The surface that the binder covered on FtsE, a cell division ATP-binding protein from Gammaproteobacteria, spanned helices, strands and loops, with hydrophobic patches lying among arginines and polar amides.

The target sequence was: MKIIEFNGVDHVFPDGTKPLQNISLSIEEGTLHFIVGPSGSGKTTLLNLLLGLYQPAVGEIWVNKCNICVLSERQLTLYRQHLGAIFQQNNLIPHRTVFENVAMPLWLRGTERKEVHQSVVSVLSEVGLRGFEDVLPLHLSSGDQQRVAIARALITRPRIIVADEPTGNLDRQLAGSVTEILKLQTTLRVTVIMVSHDEELTRYADTTSRLAPAPNALGTSTLT

The starting minibinder, 82 residues long, was: MEEIKERLREIYDIFLDFLFDLFKETGDEKVYMLLEKFYFGGNMEASEVAELLKKALKFSDDPEELEELFEEYKELAEELNR

This is the structural model for those sequences.
Amino acid sequence: MKIIEFNGVDHVFPDGTKPLQNISLSIEEGTLHFIVGPSGSGKTTLLNLLLGLYQPAVGEIWVNKCNICVLSERQLTLYRQHLGAIFQQNNLIPHRTVFENVAMPLWLRGTERKEVHQSVVSVLSEVGLRGFEDVLPLHLSSGDQQRVAIARALITRPRIIVADEPTGNLDRQLAGSVTEILKLQTTLRVTVIMVSHDEELTRYADTTSRLAPAPNALGTSTLT
Amino acid sequence: MEEIKERLREIYDIFLDFLFDLFKETGDEKVYMLLEKFYFGGNMEASEVAELLKKALKFSDDPEELEELFEEYKELAEELNR
């Protein structure tokens, strides 16, 4: 039912910035959940907490009935194997081909070579890039680079997809098409959390949470 | 400003590629765990990234070039925050 829960979560960065205070939020399995708010409202921080890259100052985060705040670094590495991540800055490795970029999550876990090849071909077809395996990312449009990053996130068939402004560099038509790809994952009972400042994209969401604007560096964000 | 952000991303990607090649050569679990954090950490704050870069330096047999990049990263991150 509820696959993700934030329970009274505060976060403070080492520089004194306090992006989140008393955040409580739950997300149902198999839904597309949007987290919206202006730049600086703590949306990225909330996702990095969910990824286990940050530890909250106060509160707990539960994913699939597991408190991720008490996991060791090794356990967090195993936890993230169930996640797909998509960022506004796609972080593709520029001197490696589309194939190599998309294959990386499977290669890291030791997946057999023939299975890796079959999976890359399949997921590239899903994002409309069949036949692009040998292209370098720098030769692609920004929209196609983002489709490569989506394919990379999908290739492990994660139960949870975390997308941080995945359409922020795209025009309206491309932003819609990328969001539709993510919405389709929910038909496979995949849970998708999408962070965006674009209110119009919330028309694709099953549910939406809104973070209020943070005051200057010492301010906090709360859900409305 | 955009030139600074672009250079920070370049340095991050160089370290990611270094760890990827190192894991491919060694299969070391500690390298894998750090590489995996780099893979998911694309939107981390610069101070948190600097800590990852520092950890990555410990795995280099010839760290001089990577140390220069790490120091450059720190200087640029401070400049960006001004």

The binder's first helix lay against Ile93, Arg96 and Trp107 of FtsE. Its second helix ran past the target's Thr77 and Arg80, and the following loop reached the target's Tyr54 and Phe87. Each design was made from the best one so far, called the parent. All structures and effects described here were predicted by computation, and none was measured.

The first design carried D13E in helix 1, and its predicted effect was neutral. Asp13 had only grazed the target's Leu92 and Pro94. The longer glutamate reached the target's Asn91, but without evident benefit, and the parent stayed.

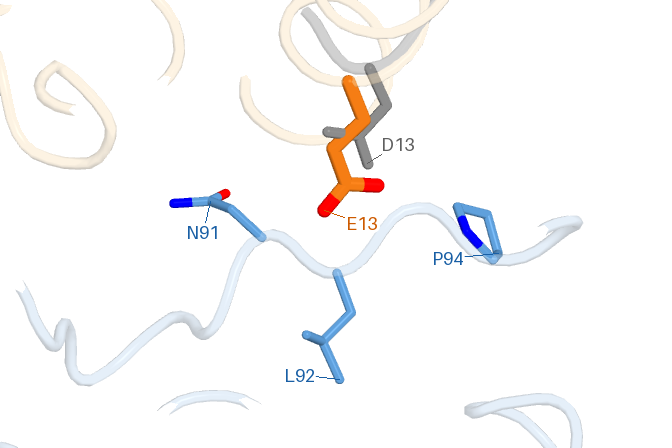
D13E is shown with the old side chain in gray, the new one in orange, and target residues Asn91, Leu92 and Pro94 in blue. These views use one predicted model apiece and draw its polar contacts as dashes; the text follows the consensus of the predictions, so the two can differ.

Together, L16K, Y39Q and G41V were predicted to diminish binding. Position 16 traded packing against FtsE's Ile93 for a hydrogen bond to its Asn91 backbone. In helix 2, Gln39 kept the target's Met104 but lost its Pro105 and Arg152, while Val41 hardly engaged. New polar contacts may not have repaid the lost packing.

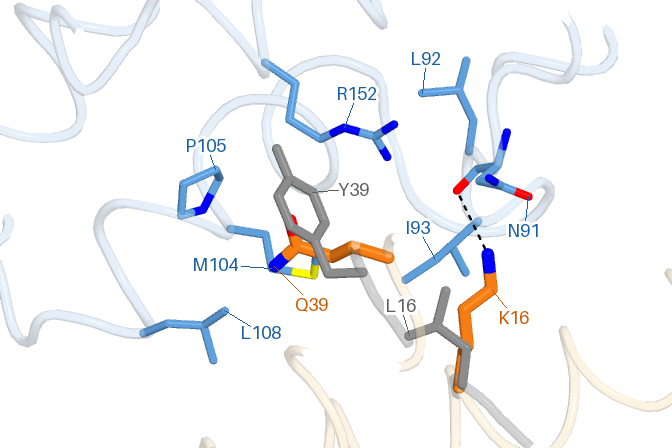
Y39Q and L16K appear with target residues including Asn91, Ile93, Met104 and Arg152.

With K24F, Y39Q and M44V, predicted affinity fell sharply. The mutations removed a lysine near the like-charged Arg96 of FtsE, but also replaced Tyr39 and Met44, which both rested on the target. The complex could not be modelled reliably, so the cause remained open.

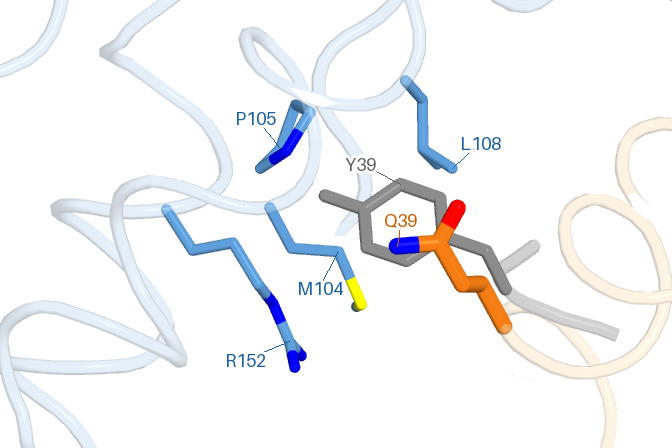
Y39Q is drawn with target residues Met104, Pro105, Leu108 and Arg152.

The pair M33I and M44L left predicted affinity about level and was not kept. In the binder's loop, leucine covered FtsE's Leu53 and Tyr54 as methionine had. In helix 2, Ile33 largely withdrew from the target's Glu73 and Arg74.

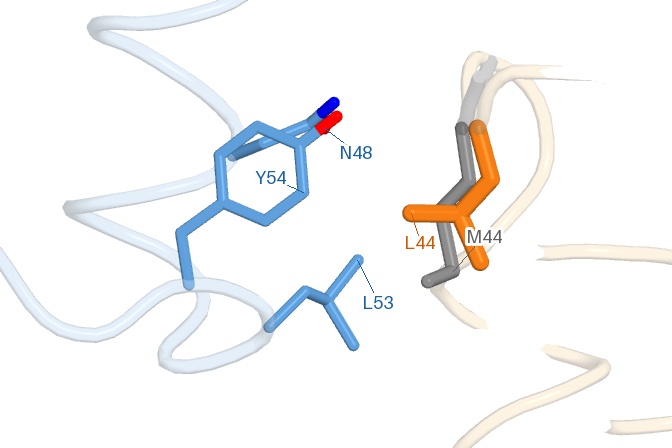
M44L is shown beside target residues Asn48, Leu53 and Tyr54.

A design with E36R and N43Y was expected to be a much weaker binder. Glu36 had formed a salt bridge with the target's Arg80, and Asn43 had hydrogen-bonded to the target's Asp164. Charge repulsion and crowding of the loop were plausible causes, though no dependable structure emerged to check them against.

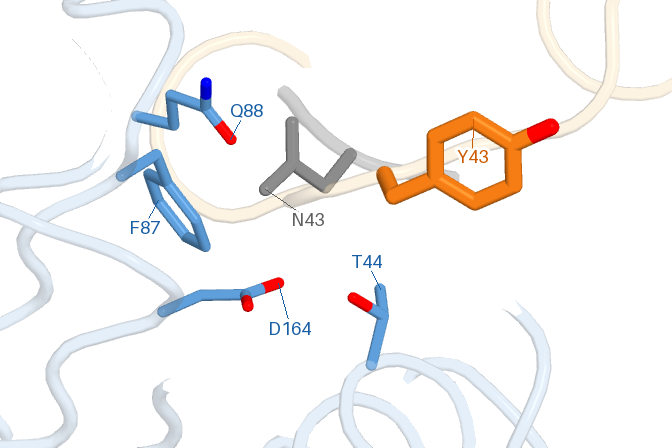
N43Y appears with target residues Thr44, Phe87, Gln88 and Asp164.

For E36N alone, the predicted effect was positive, and this design became the parent. Asn36 still lay against FtsE's Thr77 and Arg80, with a hydrogen bond to the arginine replacing the salt bridge. A shorter, neutral side chain may have fitted this site better, perhaps because an amide sheds water more easily than a carboxylate.

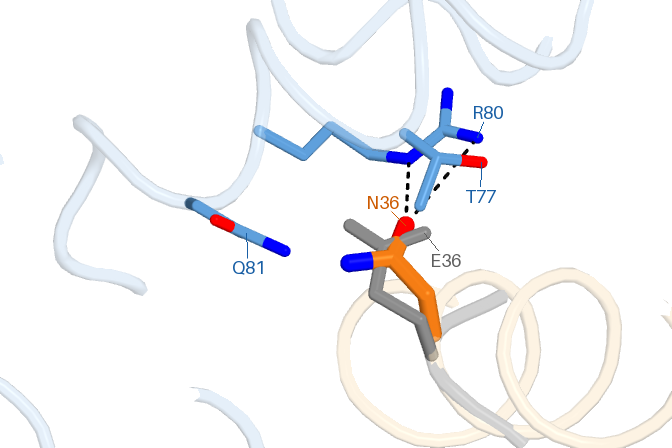
E36N is shown with target residues Thr77, Arg80 and Gln81.

Adding F40Y and G42N made little difference to predicted binding, and neither was retained. The hydroxyl of Tyr40, at the end of helix 2, hydrogen-bonded to the target backbone at Arg80 and Leu83. Asn42 settled against FtsE's Phe87 and Asn91, but the binder's Asn43 left that phenylalanine, so gains and losses may have cancelled.

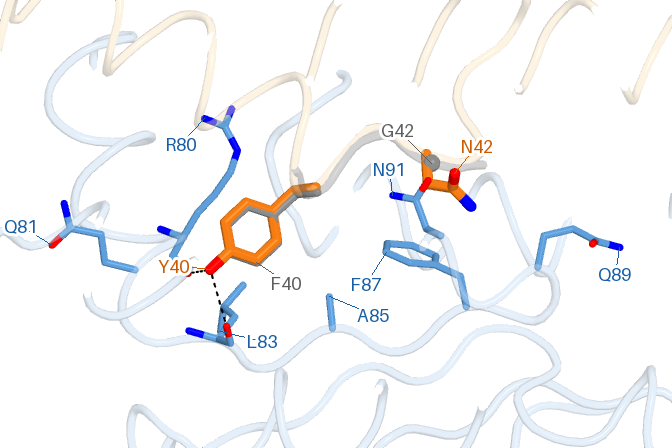
F40Y and G42N appear among target residues including Arg80, Leu83, Phe87 and Asn91.

The combination of D13L and G42A was predicted to boost binding, and both passed into the parent. Where the old residues had made only glancing contact, Leu13 met the target's Asn91 and Ala42 its Phe87. The binder's Tyr39 and Glu48 also gained hydrogen bonds to FtsE's Arg152 and Tyr54, respectively. Added nonpolar surface probably helped, although neither mutation could be credited alone.

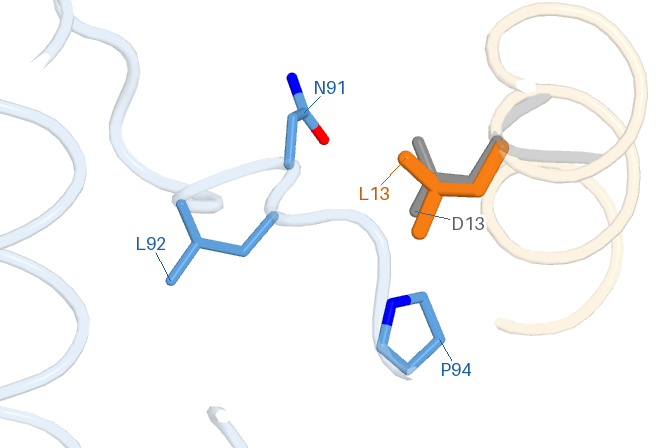
D13L is drawn beside target residues Asn91, Leu92 and Pro94.

With L35H, M44L and A46Y, predicted affinity rose, and all three were carried forward. His35 kept the contact with FtsE's Leu108, Leu44 kept those with its Leu53 and Tyr54, and Tyr46 in the binder's third helix had no stable partner on the target. The contacts offered no clear explanation for the gain.

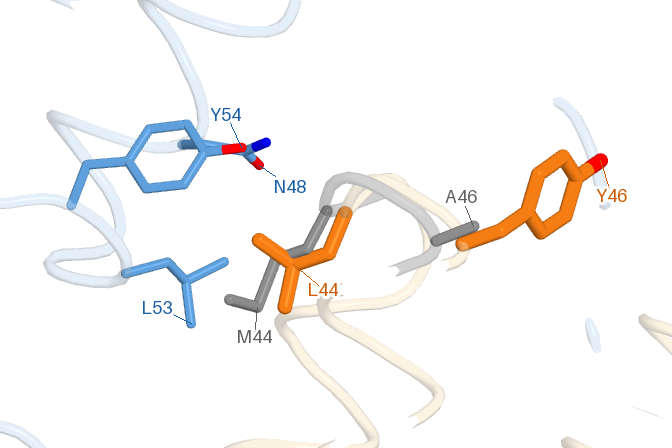
M44L and A46Y are shown with target residues Asn48, Leu53 and Tyr54.

The next design combined R9V, F20K and L44I, and the predicted effect was strongly negative. None of the new residues held a lasting contact with FtsE. Phe20 of helix 1 had nestled among the target's Arg96, Met104, Trp107 and Leu108. Lysine would suit that largely hydrophobic, arginine-flanked site poorly, making it the likeliest culprit, though it was not tested alone.

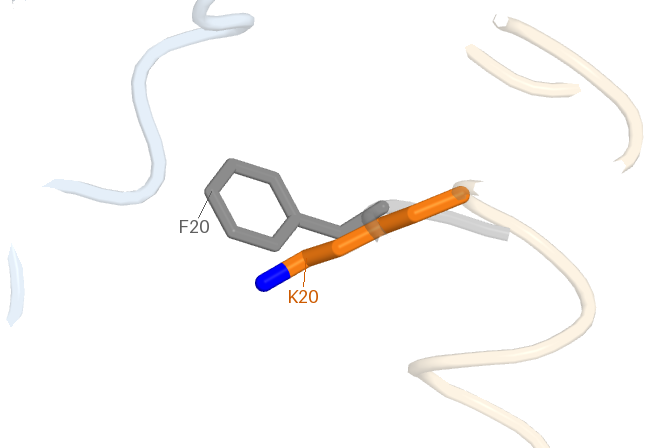
F20K is shown with the old binder laid onto the new pose and no target residue near enough to draw.

On its own, R9K left predicted binding essentially unchanged, and the parent stood. Arg9 had leaned on the target's Gln89, and lysine hydrogen-bonded to the same residue, apparently an even exchange.

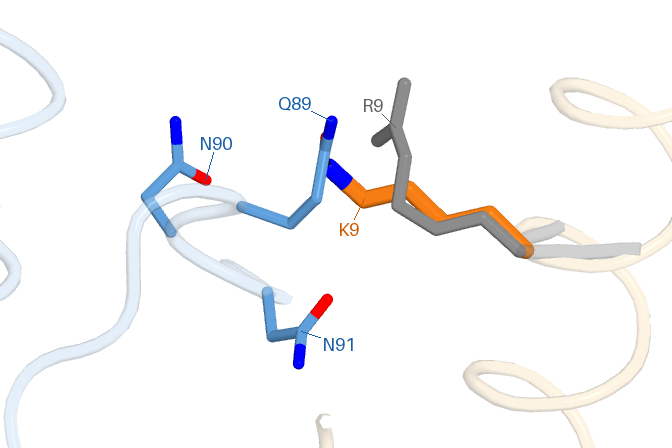
R9K appears beside target residues Gln89, Asn90 and Asn91.

A design with L13V and E45Q was expected to bind about as well as the parent and did not replace it. Valine preserved leucine's contacts with FtsE's Asn91 and Ile93, suggesting that a smaller aliphatic group sufficed. Binder position 45 only skimmed the target with either side chain.

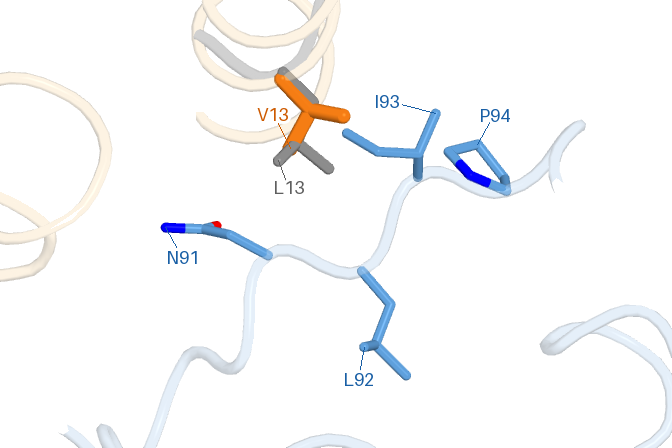
L13V is drawn with target residues Asn91, Leu92, Ile93 and Pro94.

Introducing L13Q, M33Q and N36K was predicted to diminish binding greatly. Gln13 loosened its hold on the target's Asn91 and Ile93, and Gln33 lost the target's Glu73. Lys36 stayed against FtsE's Thr77 but no longer engaged its Arg80. As with E36R, positive charge beside that arginine was a reasonable suspect, although other mutations accompanied it both times.

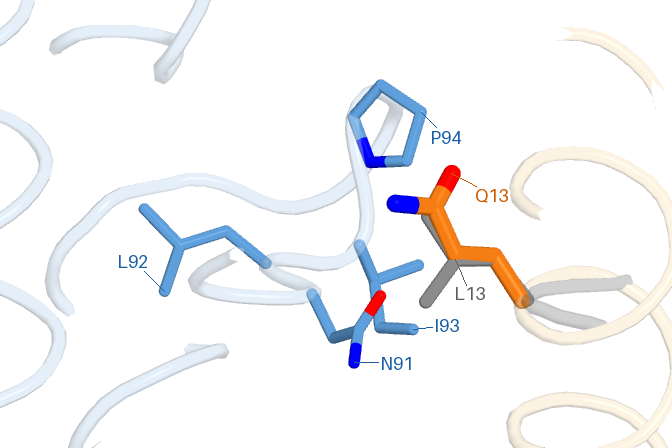
L13Q is shown with target residues Asn91, Leu92, Ile93 and Pro94.

When L16F, E29L and F40Y were combined, predicted affinity fell steeply. Phe16 gained packing against FtsE's Ile93 and Met104, and Tyr40 again bonded to the target backbone. However, Leu29 could not keep the salt bridge to the target's Arg74, and the binder's Tyr12 left the target's Asn91. Since F40Y had been tolerated in an earlier parent, the lost charge or the bulk at position 16 seemed more likely to blame.

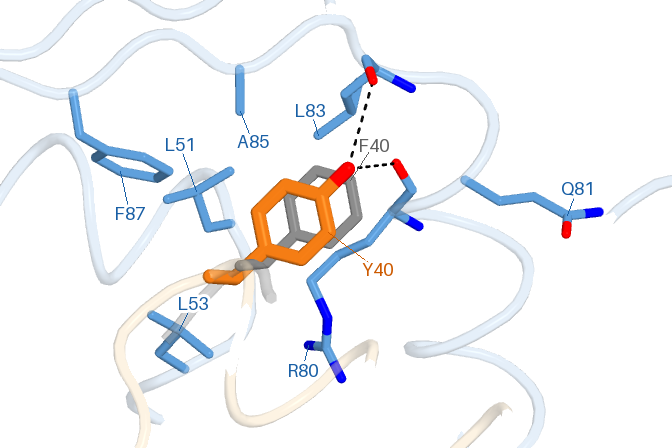
F40Y appears among target residues including Leu51, Arg80, Leu83 and Ala85.

The design bearing D17Y and M33Y was expected to be a weaker binder. Asp17 had made a hydrogen bond to FtsE's His95 and a salt bridge to its Arg96. Tyrosine gave up both, although it hydrogen-bonded to the arginine. Tyr33 lost the target's Glu73, and the binder's Tyr12, Leu13 and Phe20 shed contacts, suggesting that helix 1 sat less snugly.

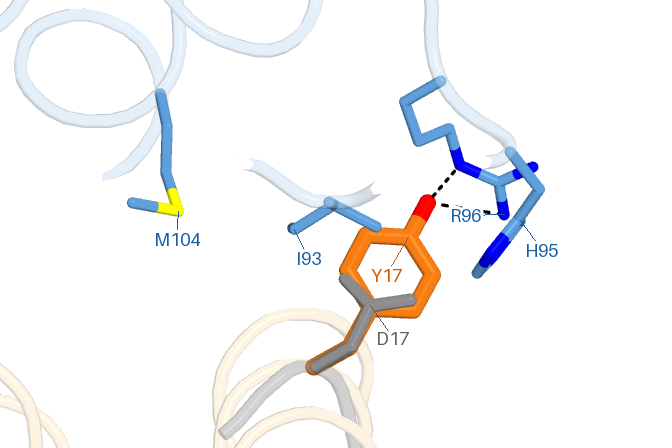
D17Y is drawn with target residues Ile93, His95, Arg96 and Met104.

For Y12S with Y39E, the predicted effect was neutral, and the parent was retained. Ser12 no longer reached the target's Asn91, and Glu39 lost the tyrosine's hydrogen bonds to the target's Ala85 backbone and Arg152. The contacts did not reveal why these losses cost so little.

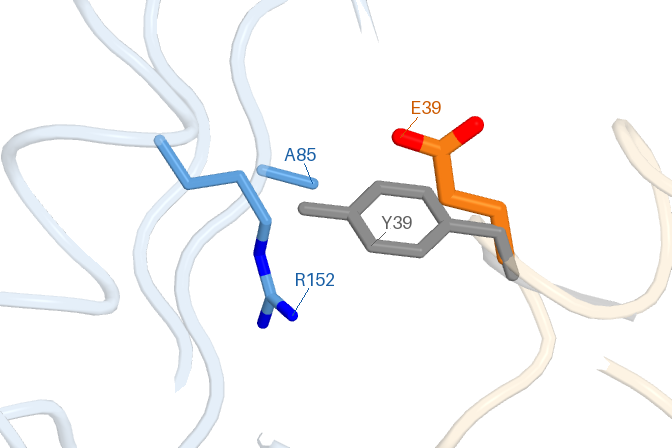
Y39E is shown with target residues Ala85 and Arg152.

With R9Q, Y12F and N36S, predicted affinity held steady, as did the parent. Gln9 hydrogen-bonded to FtsE's Asn91, and Phe12 lay against that residue as tyrosine had. Ser36 kept the hydrogen bond to the target's Arg80, consistent with a preference for small, neutral polar groups there.

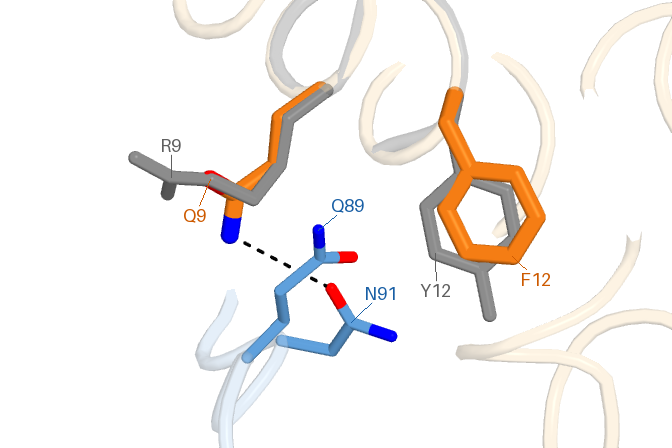
R9Q and Y12F appear beside target residues Gln89 and Asn91.

The best design overall carried D13L, L35H, E36N, G42A, M44L and A46Y. Its interface was modelled with confidence, and it was expected to be a much stronger binder than the starting design.

Its sequence was: MEEIKERLREIYLIFLDFLFDLFKETGDEKVYMLHNKFYFGANLEYSEVAELLKKALKFSDDPEELEELFEEYKELAEELNR

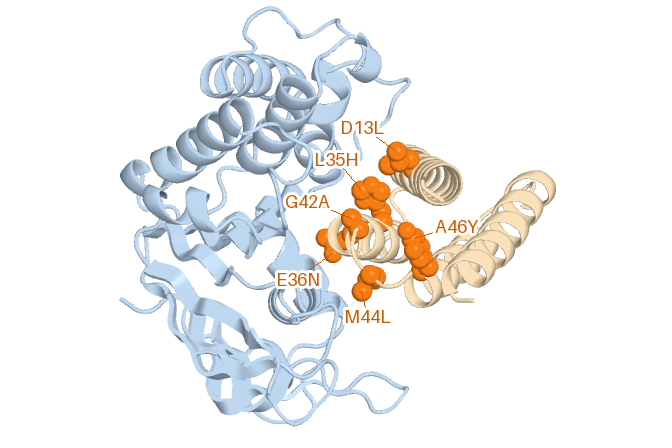
The whole final complex is shown with the target in pale blue, the binder in pale orange and the mutated side chains as orange spheres.

Taken together, the predictions favored a first helix with an aliphatic residue at position 13 against FtsE's Asn91 and Ile93, aspartate at 17 for its His95 and Arg96, and phenylalanine at 20 for the patch around its Met104 and Trp107. In the second helix, the clearest preference was for a short, neutral hydrogen-bonding residue at 36, facing the target's Arg80. The best design also kept glutamate at 29 for the target's Arg74 and an aromatic ring at 40, while its loop placed alanine at 42 on FtsE's Phe87 and leucine at 44 on its Leu53 and Tyr54.

Binder positions 9, 12 and 45 appeared more forgiving. The predictions disfavored designs with positive charge at 20 or 36, without the acids at 17 or 29, or with tyrosine at 43 or a replacement for Leu16, although each of these cautions rested on mutations made in combination.